# Substitutions in an antibody Fv against a DUF2251 protein

The starting design was an antibody Fv modelled against a DUF2251 domain-containing protein from Bacteroidota. All structures and binding outcomes here came from computation, not measurement.

Target: MKMYIYEEEIFYPGKDIFIDSTADNENAVVFEDNEETGYFYAVERSDGLEILDALHIYNVKNIVDKDKPSTLKILWSEDESIALLSINDYYHAHFDFKSKAGYCRTGFPENGSWAKVKERELTDDLLESISKK

Starting design: VH: EVQLVESGGGLVKPGGSLKLSCAASGFTFDLYAMSWVRQTPEKRLEWVAMIYRKGKSKYYPDSVKGRFTISRDNAKNTLYLQMSSLRSEDTAMYYCAREHGSRGFDYWGQGTLVTVSS VL: DIQMTQSPASQSASLGESVTITCLASQTVLKYLAWYQQKPGKSPQLLIYAISKRADGVPSRFSGSGSGTKFSFKISSLQAEDFVSYYCQQFLFFPYTFGGGTKLEIK

Predicted complex (target, then binder):
Amino acid sequence: MKMYIYEEEIFYPGKDIFIDSTADNENAVVFEDNEETGYFYAVERSDGLEILDALHIYNVKNIVDKDKPSTLKILWSEDESIALLSINDYYHAHFDFKSKAGYCRTGFPENGSWAKVKERELTDDLLESISKK
Amino acid sequence: EVQLVESGGGLVKPGGSLKLSCAASGFTFDLYAMSWVRQTPEKRLEWVAMIYRKGKSKYYPDSVKGRFTISRDNAKNTLYLQMSSLRSEDTAMYYCAREHGSRGFDYWGQGTLVTVSS
Amino acid sequence: DIQMTQSPASQSASLGESVTITCLASQTVLKYLAWYQQKPGKSPQLLIYAISKRADGVPSRFSGSGSGTKFSFKISSLQAEDFVSYYCQQFLFFPYTFGGGTKLEIK
Repeated sequence: MKMYIYEEEIFYPGKDIFIDSTADNENAVVFEDNEETGYFYAVERSDGLEILDALHIYNVKNIVDKDKPSTLKILWSEDESIALLSINDYYHAHFDFKSKAGYCRTGFPENGSWAKVKERELTDDLLESISKK
Repeated sequence: EVQLVESGGGLVKPGGSLKLSCAASGFTFDLYAMSWVRQTPEKRLEWVAMIYRKGKSKYYPDSVKGRFTISRDNAKNTLYLQMSSLRSEDTAMYYCAREHGSRGFDYWGQGTLVTVSS
Repeated sequence: DIQMTQSPASQSASLGESVTITCLASQTVLKYLAWYQQKPGKSPQLLIYAISKRADGVPSRFSGSGSGTKFSFKISSLQAEDFVSYYCQQFLFFPYTFGGGTKLEIK
């Protein structure tokens, strides 16, 4: 499955940032760094913004090189059913809007409000299976 | 350099029709949602239409819904607004605006004037 | 529809003073709030987005703040070119809506 870059931004972890990406089928995601924590959300935008699922990406206190710029990308599959978050060309999280599931490298939080999945960890095997779809 | 250039404005009678165009250059057009925003003679800004990057999803306020149609031709880097059943309250300067999702309208054209008068 | 109540409608001030313009949203708009400047005979230009972020090339004397439903836009040390019109906008909810505008006039 090919992924297409919809958003690309330069940012610094710990500097307040809020980046939204809405696909044509109205599937939508948001990346937020609130100065303490980086999150990736699946959202519903038809009536404002409702958080469907939330994935932990990083704690700012754990970032070593905060003064170096980072490149954030939000990518979508061609059918806009899958969104991927990349930071410095490393995949941190993905949402699958068909299965209503989210995965991130930390695996937190364990239970999403969108769909209850037993394992939330984004693994390289999962990423490989997405590319083959 | 990002440029947006509107055209197609003019004088039209109530009940008439008009099609506006916006020529875009200096950026990858099909990566951005686009909007039309109008400014009334009283200087109020009113959003009137939005179209997503592939042109599948479109939004309108109730004041123009059913009368205005936004469209885009990504091969020609052009945004359109088809206006019909025009009313005197549609008299405004019409701006083409590039939407950056988290930043609102980061670039605007210079506008094209539409006057609806008997 | 979200009402954006912008105040004041007009404001007089002197060079070097500071002014604050307020927008009240009829419900929370999160970070989907922007401020625009419009010079006479020109189109609006983005100054502030995401409540407090300056667009590229915007001088540091322009700032935004607020949360929830109440937002402020401040110009410190007014310059002659700043005596123009300003608008707030929410873009969380359709229809997108603007404040009524503020015309800043030199005293």

Numbering is sequential along each chain. Heavy-chain CDR-H2 lay against an acidic patch formed by target D24, E26 and E80, while CDR-H3 reached target E9 and I19. The light-chain loops covered target D16, F18, D20 and the loop from R45 to L49.

## Round 1: heavy-chain L31I + light-chain Y32E

Heavy-chain L31I + light-chain Y32E scored far below the starting design. Light-chain Y32 had nestled among target F18, D20, R45 and L49 and hydrogen-bonded to D20, whereas heavy-chain L31 only grazed target I5. The variant could not be placed reliably. Trading a ring for a carboxylate beside D20 was the likelier cause, though neither substitution was tried alone.

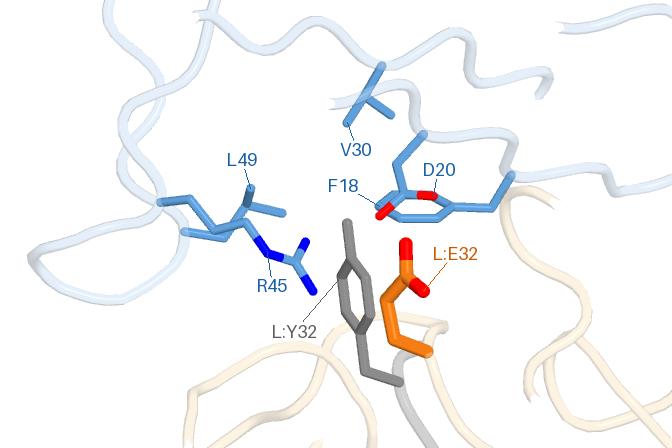
Light-chain Y32E, with the old side chain gray, the new one orange, and target F18, D20, R45 and L49 blue. Throughout, dashed lines are the polar contacts of just the one model drawn; the description keeps to bonds found in a majority of the models.

## Round 2: light-chain K53N + L92E

Computed binding went down sharply with light-chain K53N + L92E. K53 had hydrogen-bonded to the backbone of target D16, while L92 had rested on target G48 and L49 and bonded through its backbone to R45. No dependable pose emerged; putting a charge against nonpolar L49 may have contributed.

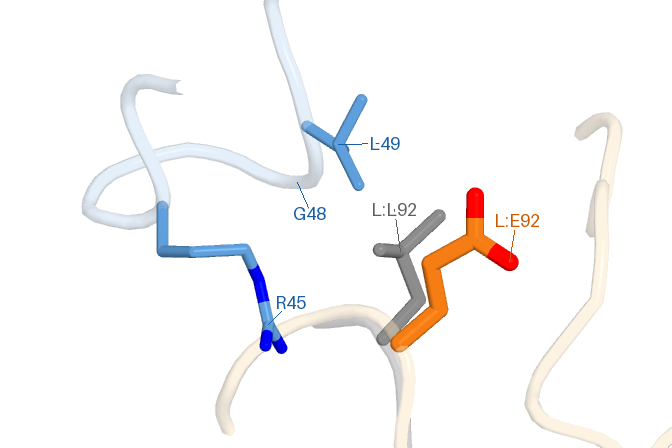
Light-chain L92E laid onto the earlier pose, beside target R45, G48 and L49.

## Round 3: heavy-chain Y52E + light-chain F93H

Heavy-chain Y52E + light-chain F93H scored about level with the starting design and was not kept. Heavy-chain position 52 shifted its packing from target T22 to D24. Light-chain F93 had lain against target D47 and G48, and the histidine hydrogen-bonded to D47 and the G48 backbone. These bonds may have offset the cost of bringing glutamate to an acidic patch.

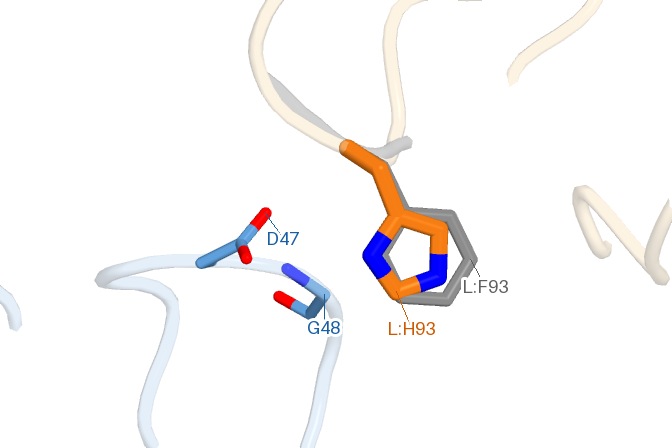
Light-chain F93H with target D47 and G48.

## Round 4: heavy-chain R53N + K56D

Heavy-chain R53N + K56D made a much poorer predicted binder. R53 had leaned on target Y6, and K56 had met target D24 through packing and a backbone hydrogen bond. The new pose was too uncertain to interpret, but turning a positive charge negative beside D24 plausibly caused repulsion.

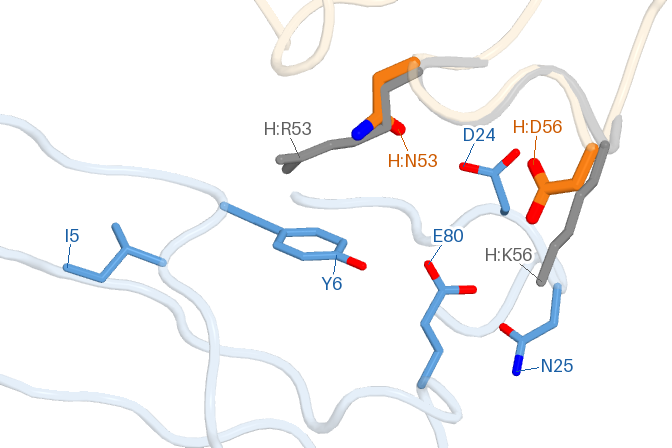
Heavy-chain R53N + K56D laid onto the earlier pose, near target Y6, D24, N25 and E80.

## Round 5: heavy-chain G55M + light-chain Y32N

With heavy-chain G55M + light-chain Y32N, the Fv was predicted to bind far more weakly, and its placement was unreliable. The backbone of heavy-chain G55 had hydrogen-bonded to target D24, in a turn that methionine might distort. Asparagine was probably too small to replace the light-chain ring against target F18 and L49. Either could explain the loss.

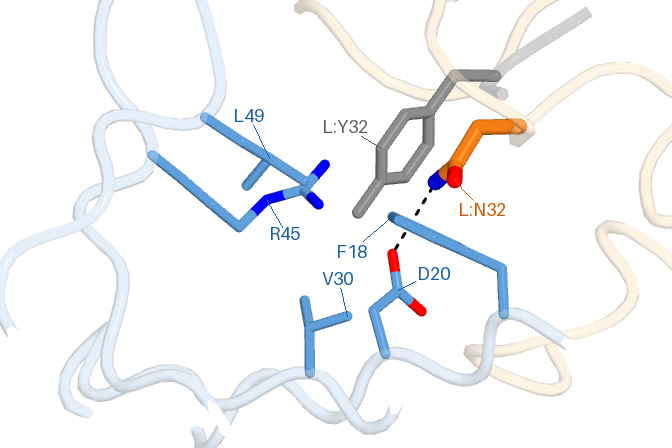
Light-chain Y32N among target F18, D20, R45 and L49.

## Round 6: light-chain Y32F + F93D

Light-chain Y32F + F93D fell far below the starting design, which was still the running best. There was no trustworthy pose to inspect. Phenylalanine lacked the hydroxyl that had bonded to target D20, and aspartate put a negative charge where F93 had met target D47. The pairing left the value of the hydroxyl itself unsettled.

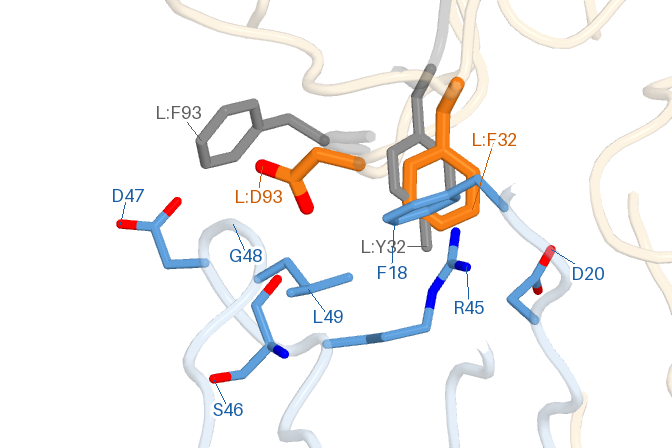
Light-chain Y32F + F93D with target F18, D20 and the R45 to L49 loop.

## Round 7: heavy-chain S57T + light-chain S52N

Computed binding went up with heavy-chain S57T + light-chain S52N, and both were carried forward. Threonine kept serine's hydrogen bond to the target D24 backbone and added packing against E26, plausibly through its extra methyl group. Light-chain N52 just brushed target D16, where serine had made no consistent contact. The threonine seemed the likelier contributor, but was not isolated.

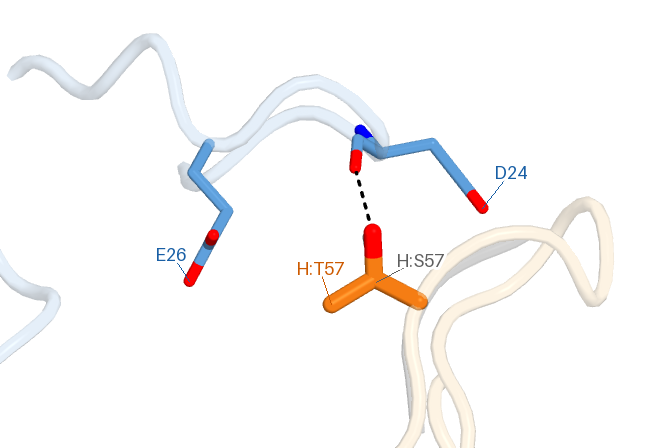
Heavy-chain S57T beside target D24 and E26.

## Round 8: heavy-chain R53N + H100R

Heavy-chain R53N + H100R scored above the running best and replaced it. R53 had packed against target Y6 and, in the round 7 design, formed a salt bridge with E7. N53 instead hydrogen-bonded to target E80 and the D24 backbone. Where H100 had hardly reached target E9, R100 formed salt bridges with E7 and E9 and bonded to the E8 backbone. Heavy-chain L31 also settled against target Y6.

The long, positive arginine appeared well suited to this acidic strand, although the credit belonged to the pair. That R53N was tolerated here pointed to K56D as the main problem in round 4.

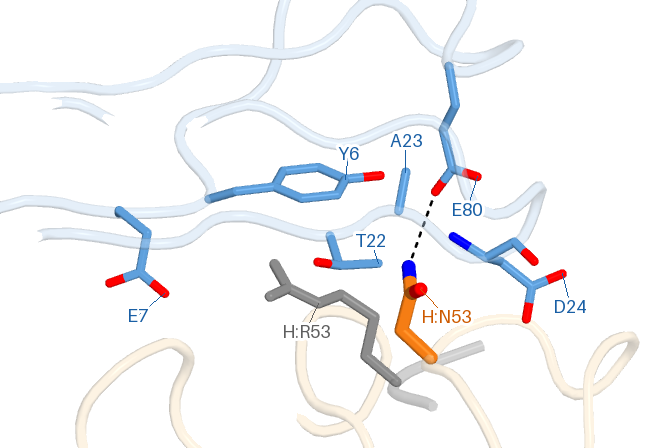
Heavy-chain R53N with target Y6, E7, D24 and E80.

## Round 9: heavy-chain D30R + light-chain F93Y

Heavy-chain D30R + light-chain F93Y left computed binding about unchanged, and neither was retained. Heavy-chain position 30 went from no stable contact to skimming target Y4, and the light-chain tyrosine covered target D47 and G48 as phenylalanine had. A new salt bridge from heavy-chain K54 to target E78 brought no evident gain.

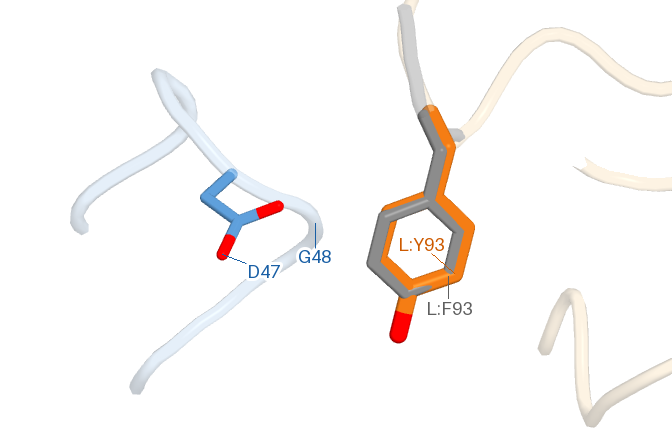
Light-chain F93Y against target D47 and G48.

## Round 10: heavy-chain G55Y

Heavy-chain G55Y was a far poorer predicted binder than the running best. Tyrosine kept the backbone bond to target D24 and added packing on D24 and N25. However, heavy-chain N53 lost its bond to target E80 and rearranged its bonding to D24, while heavy-chain L31 left target Y6. A bulky residue in this turn seemed to displace its neighbours.

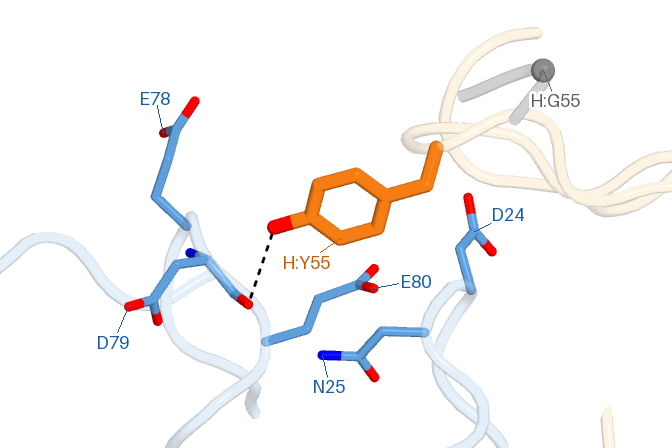
Heavy-chain G55Y near target D24, N25 and E80, with the old binder laid onto the new pose.

## Round 11: heavy-chain G101E

Computed binding went down with heavy-chain G101E. Glycine had made only glancing contact with target E7 and D20. Glutamate packed along target D20, S21 and T22 and hydrogen-bonded to T22, but its charge sat close to that of D20, and heavy-chain S102 lost a bond to the target F18 backbone. Repulsion and that lost bond probably outweighed the added contacts.

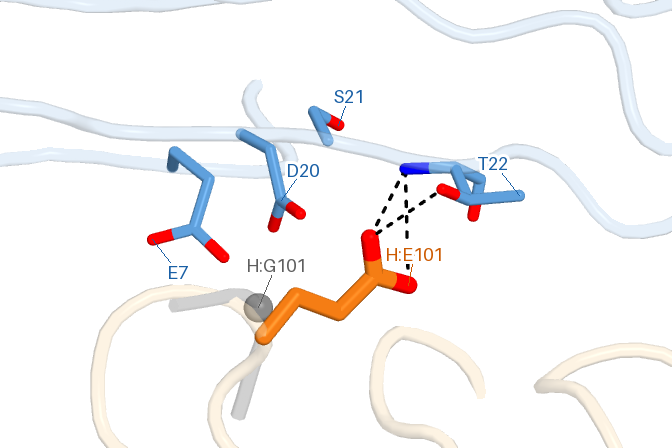
Heavy-chain G101E with target E7, D20, S21 and T22.

## Round 12: heavy-chain R103Y + light-chain F93Y

Heavy-chain R103Y + light-chain F93Y roughly tied with the running best, which stayed in place. At heavy-chain position 103, a hydrogen bond and packing replaced the salt bridge to target E9, and nearby S102 gained a bond to the target D20 backbone. Light-chain Y93 again preserved the contacts with target D47 and G48. The charge of R103 appeared dispensable, perhaps because heavy-chain R100 already paired with E9.

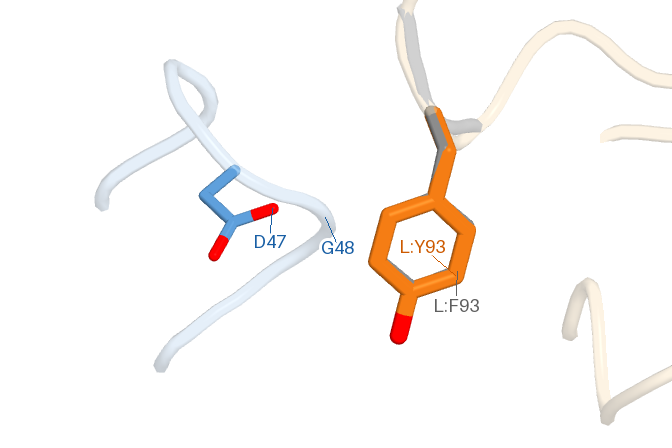
Light-chain F93Y beside target D47 and G48.

## Round 13: heavy-chain G55R + light-chain L30V

The variant with heavy-chain G55R + light-chain L30V was predicted to bind more weakly. Arginine lost glycine's backbone bond to target D24 and scarcely touched that residue, despite its opposite charge. Valine kept leucine's contact with target L49 and added F18. Replacing the glycine was therefore the more probable cause, consistent with round 10.

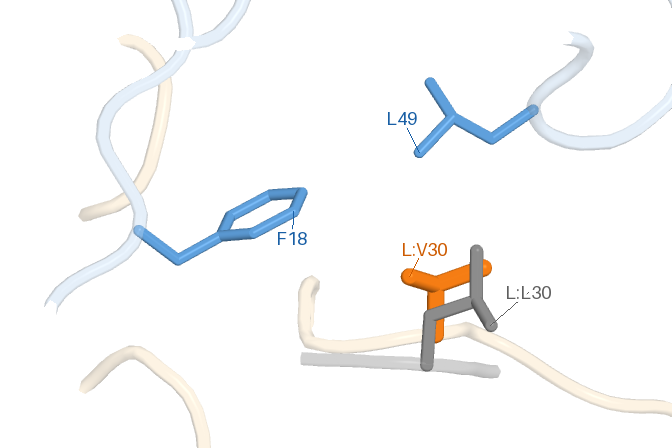
Light-chain L30V with target F18 and L49.

## Round 14: heavy-chain Y52R

Heavy-chain Y52R was predicted to bind more tightly and became the running best. Tyrosine had rested against target T22 and D24; arginine lay along D24 and E26 and formed a salt bridge with E26. The gain belonged to this substitution alone, and probably came from adding a complementary charge while retaining packing.

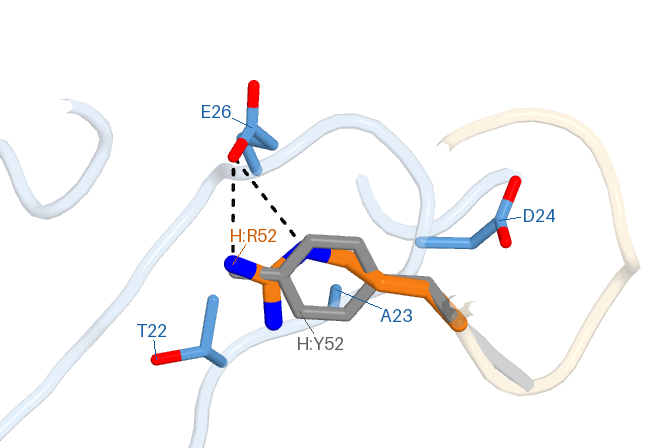
Heavy-chain Y52R with target T22, A23, D24 and E26.

## Round 15: heavy-chain R52Y + light-chain F93N

Heavy-chain R52Y + light-chain F93N scored below the running best. The restored tyrosine returned to target T22 and D24, giving up the E26 salt bridge, although heavy-chain T57 gained hydrogen bonding to D24. Light-chain N93 traded packing on target D47 and G48 for a bond to the G48 backbone. The decline agreed with round 14, and losing the light-chain ring may have added to it.

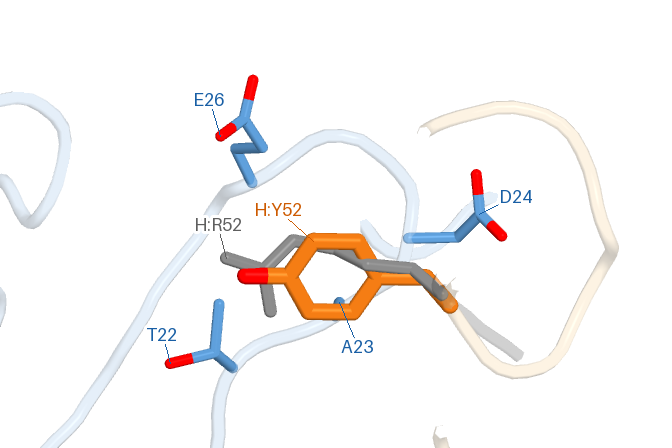
Heavy-chain R52Y with target T22, A23, D24 and E26.

## Heavy-chain Y52R + R53N + S57T + H100R + light-chain S52N

The round 14 design was the best overall. Carrying these substitutions, it scored far above the starting design, and its interface was predicted with confidence.

Final design: VH: EVQLVESGGGLVKPGGSLKLSCAASGFTFDLYAMSWVRQTPEKRLEWVAMIRNKGKTKYYPDSVKGRFTISRDNAKNTLYLQMSSLRSEDTAMYYCARERGSRGFDYWGQGTLVTVSS VL: DIQMTQSPASQSASLGESVTITCLASQTVLKYLAWYQQKPGKSPQLLIYAINKRADGVPSRFSGSGSGTKFSFKISSLQAEDFVSYYCQQFLFFPYTFGGGTKLEIK

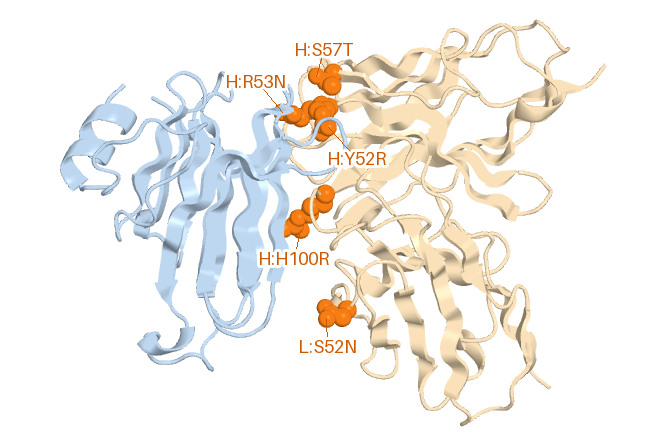
The final complex, with the target pale blue, the binder pale orange and the side chains that differ from the start as orange spheres.

Against this acidic surface, the predictions favored positive side chains placed within reach of carboxylates: arginine at heavy-chain 52 for target E26, and at heavy-chain 100 for target E7 and E9. Around target D24 they favored compact hydrogen-bonding residues, heavy-chain N53 and T57, with glycine kept at 55. Of the retained substitutions, only Y52R was tested alone.

On the light-chain side, the favored designs kept Y32 against target F18, D20, R45 and L49, and L92 against G48 and L49, though that evidence came from paired substitutions. Light-chain 93 tolerated phenylalanine, tyrosine or histidine, and heavy-chain 103 arginine or tyrosine.

The predictions argued against replacing heavy-chain G55 or light-chain Y32, and against most new acidic residues at the interface, with heavy-chain Y52E in its neutral pairing the exception. Extra contacts did not raise computed binding when they came with like charges side by side or disturbed the CDR-H2 turn.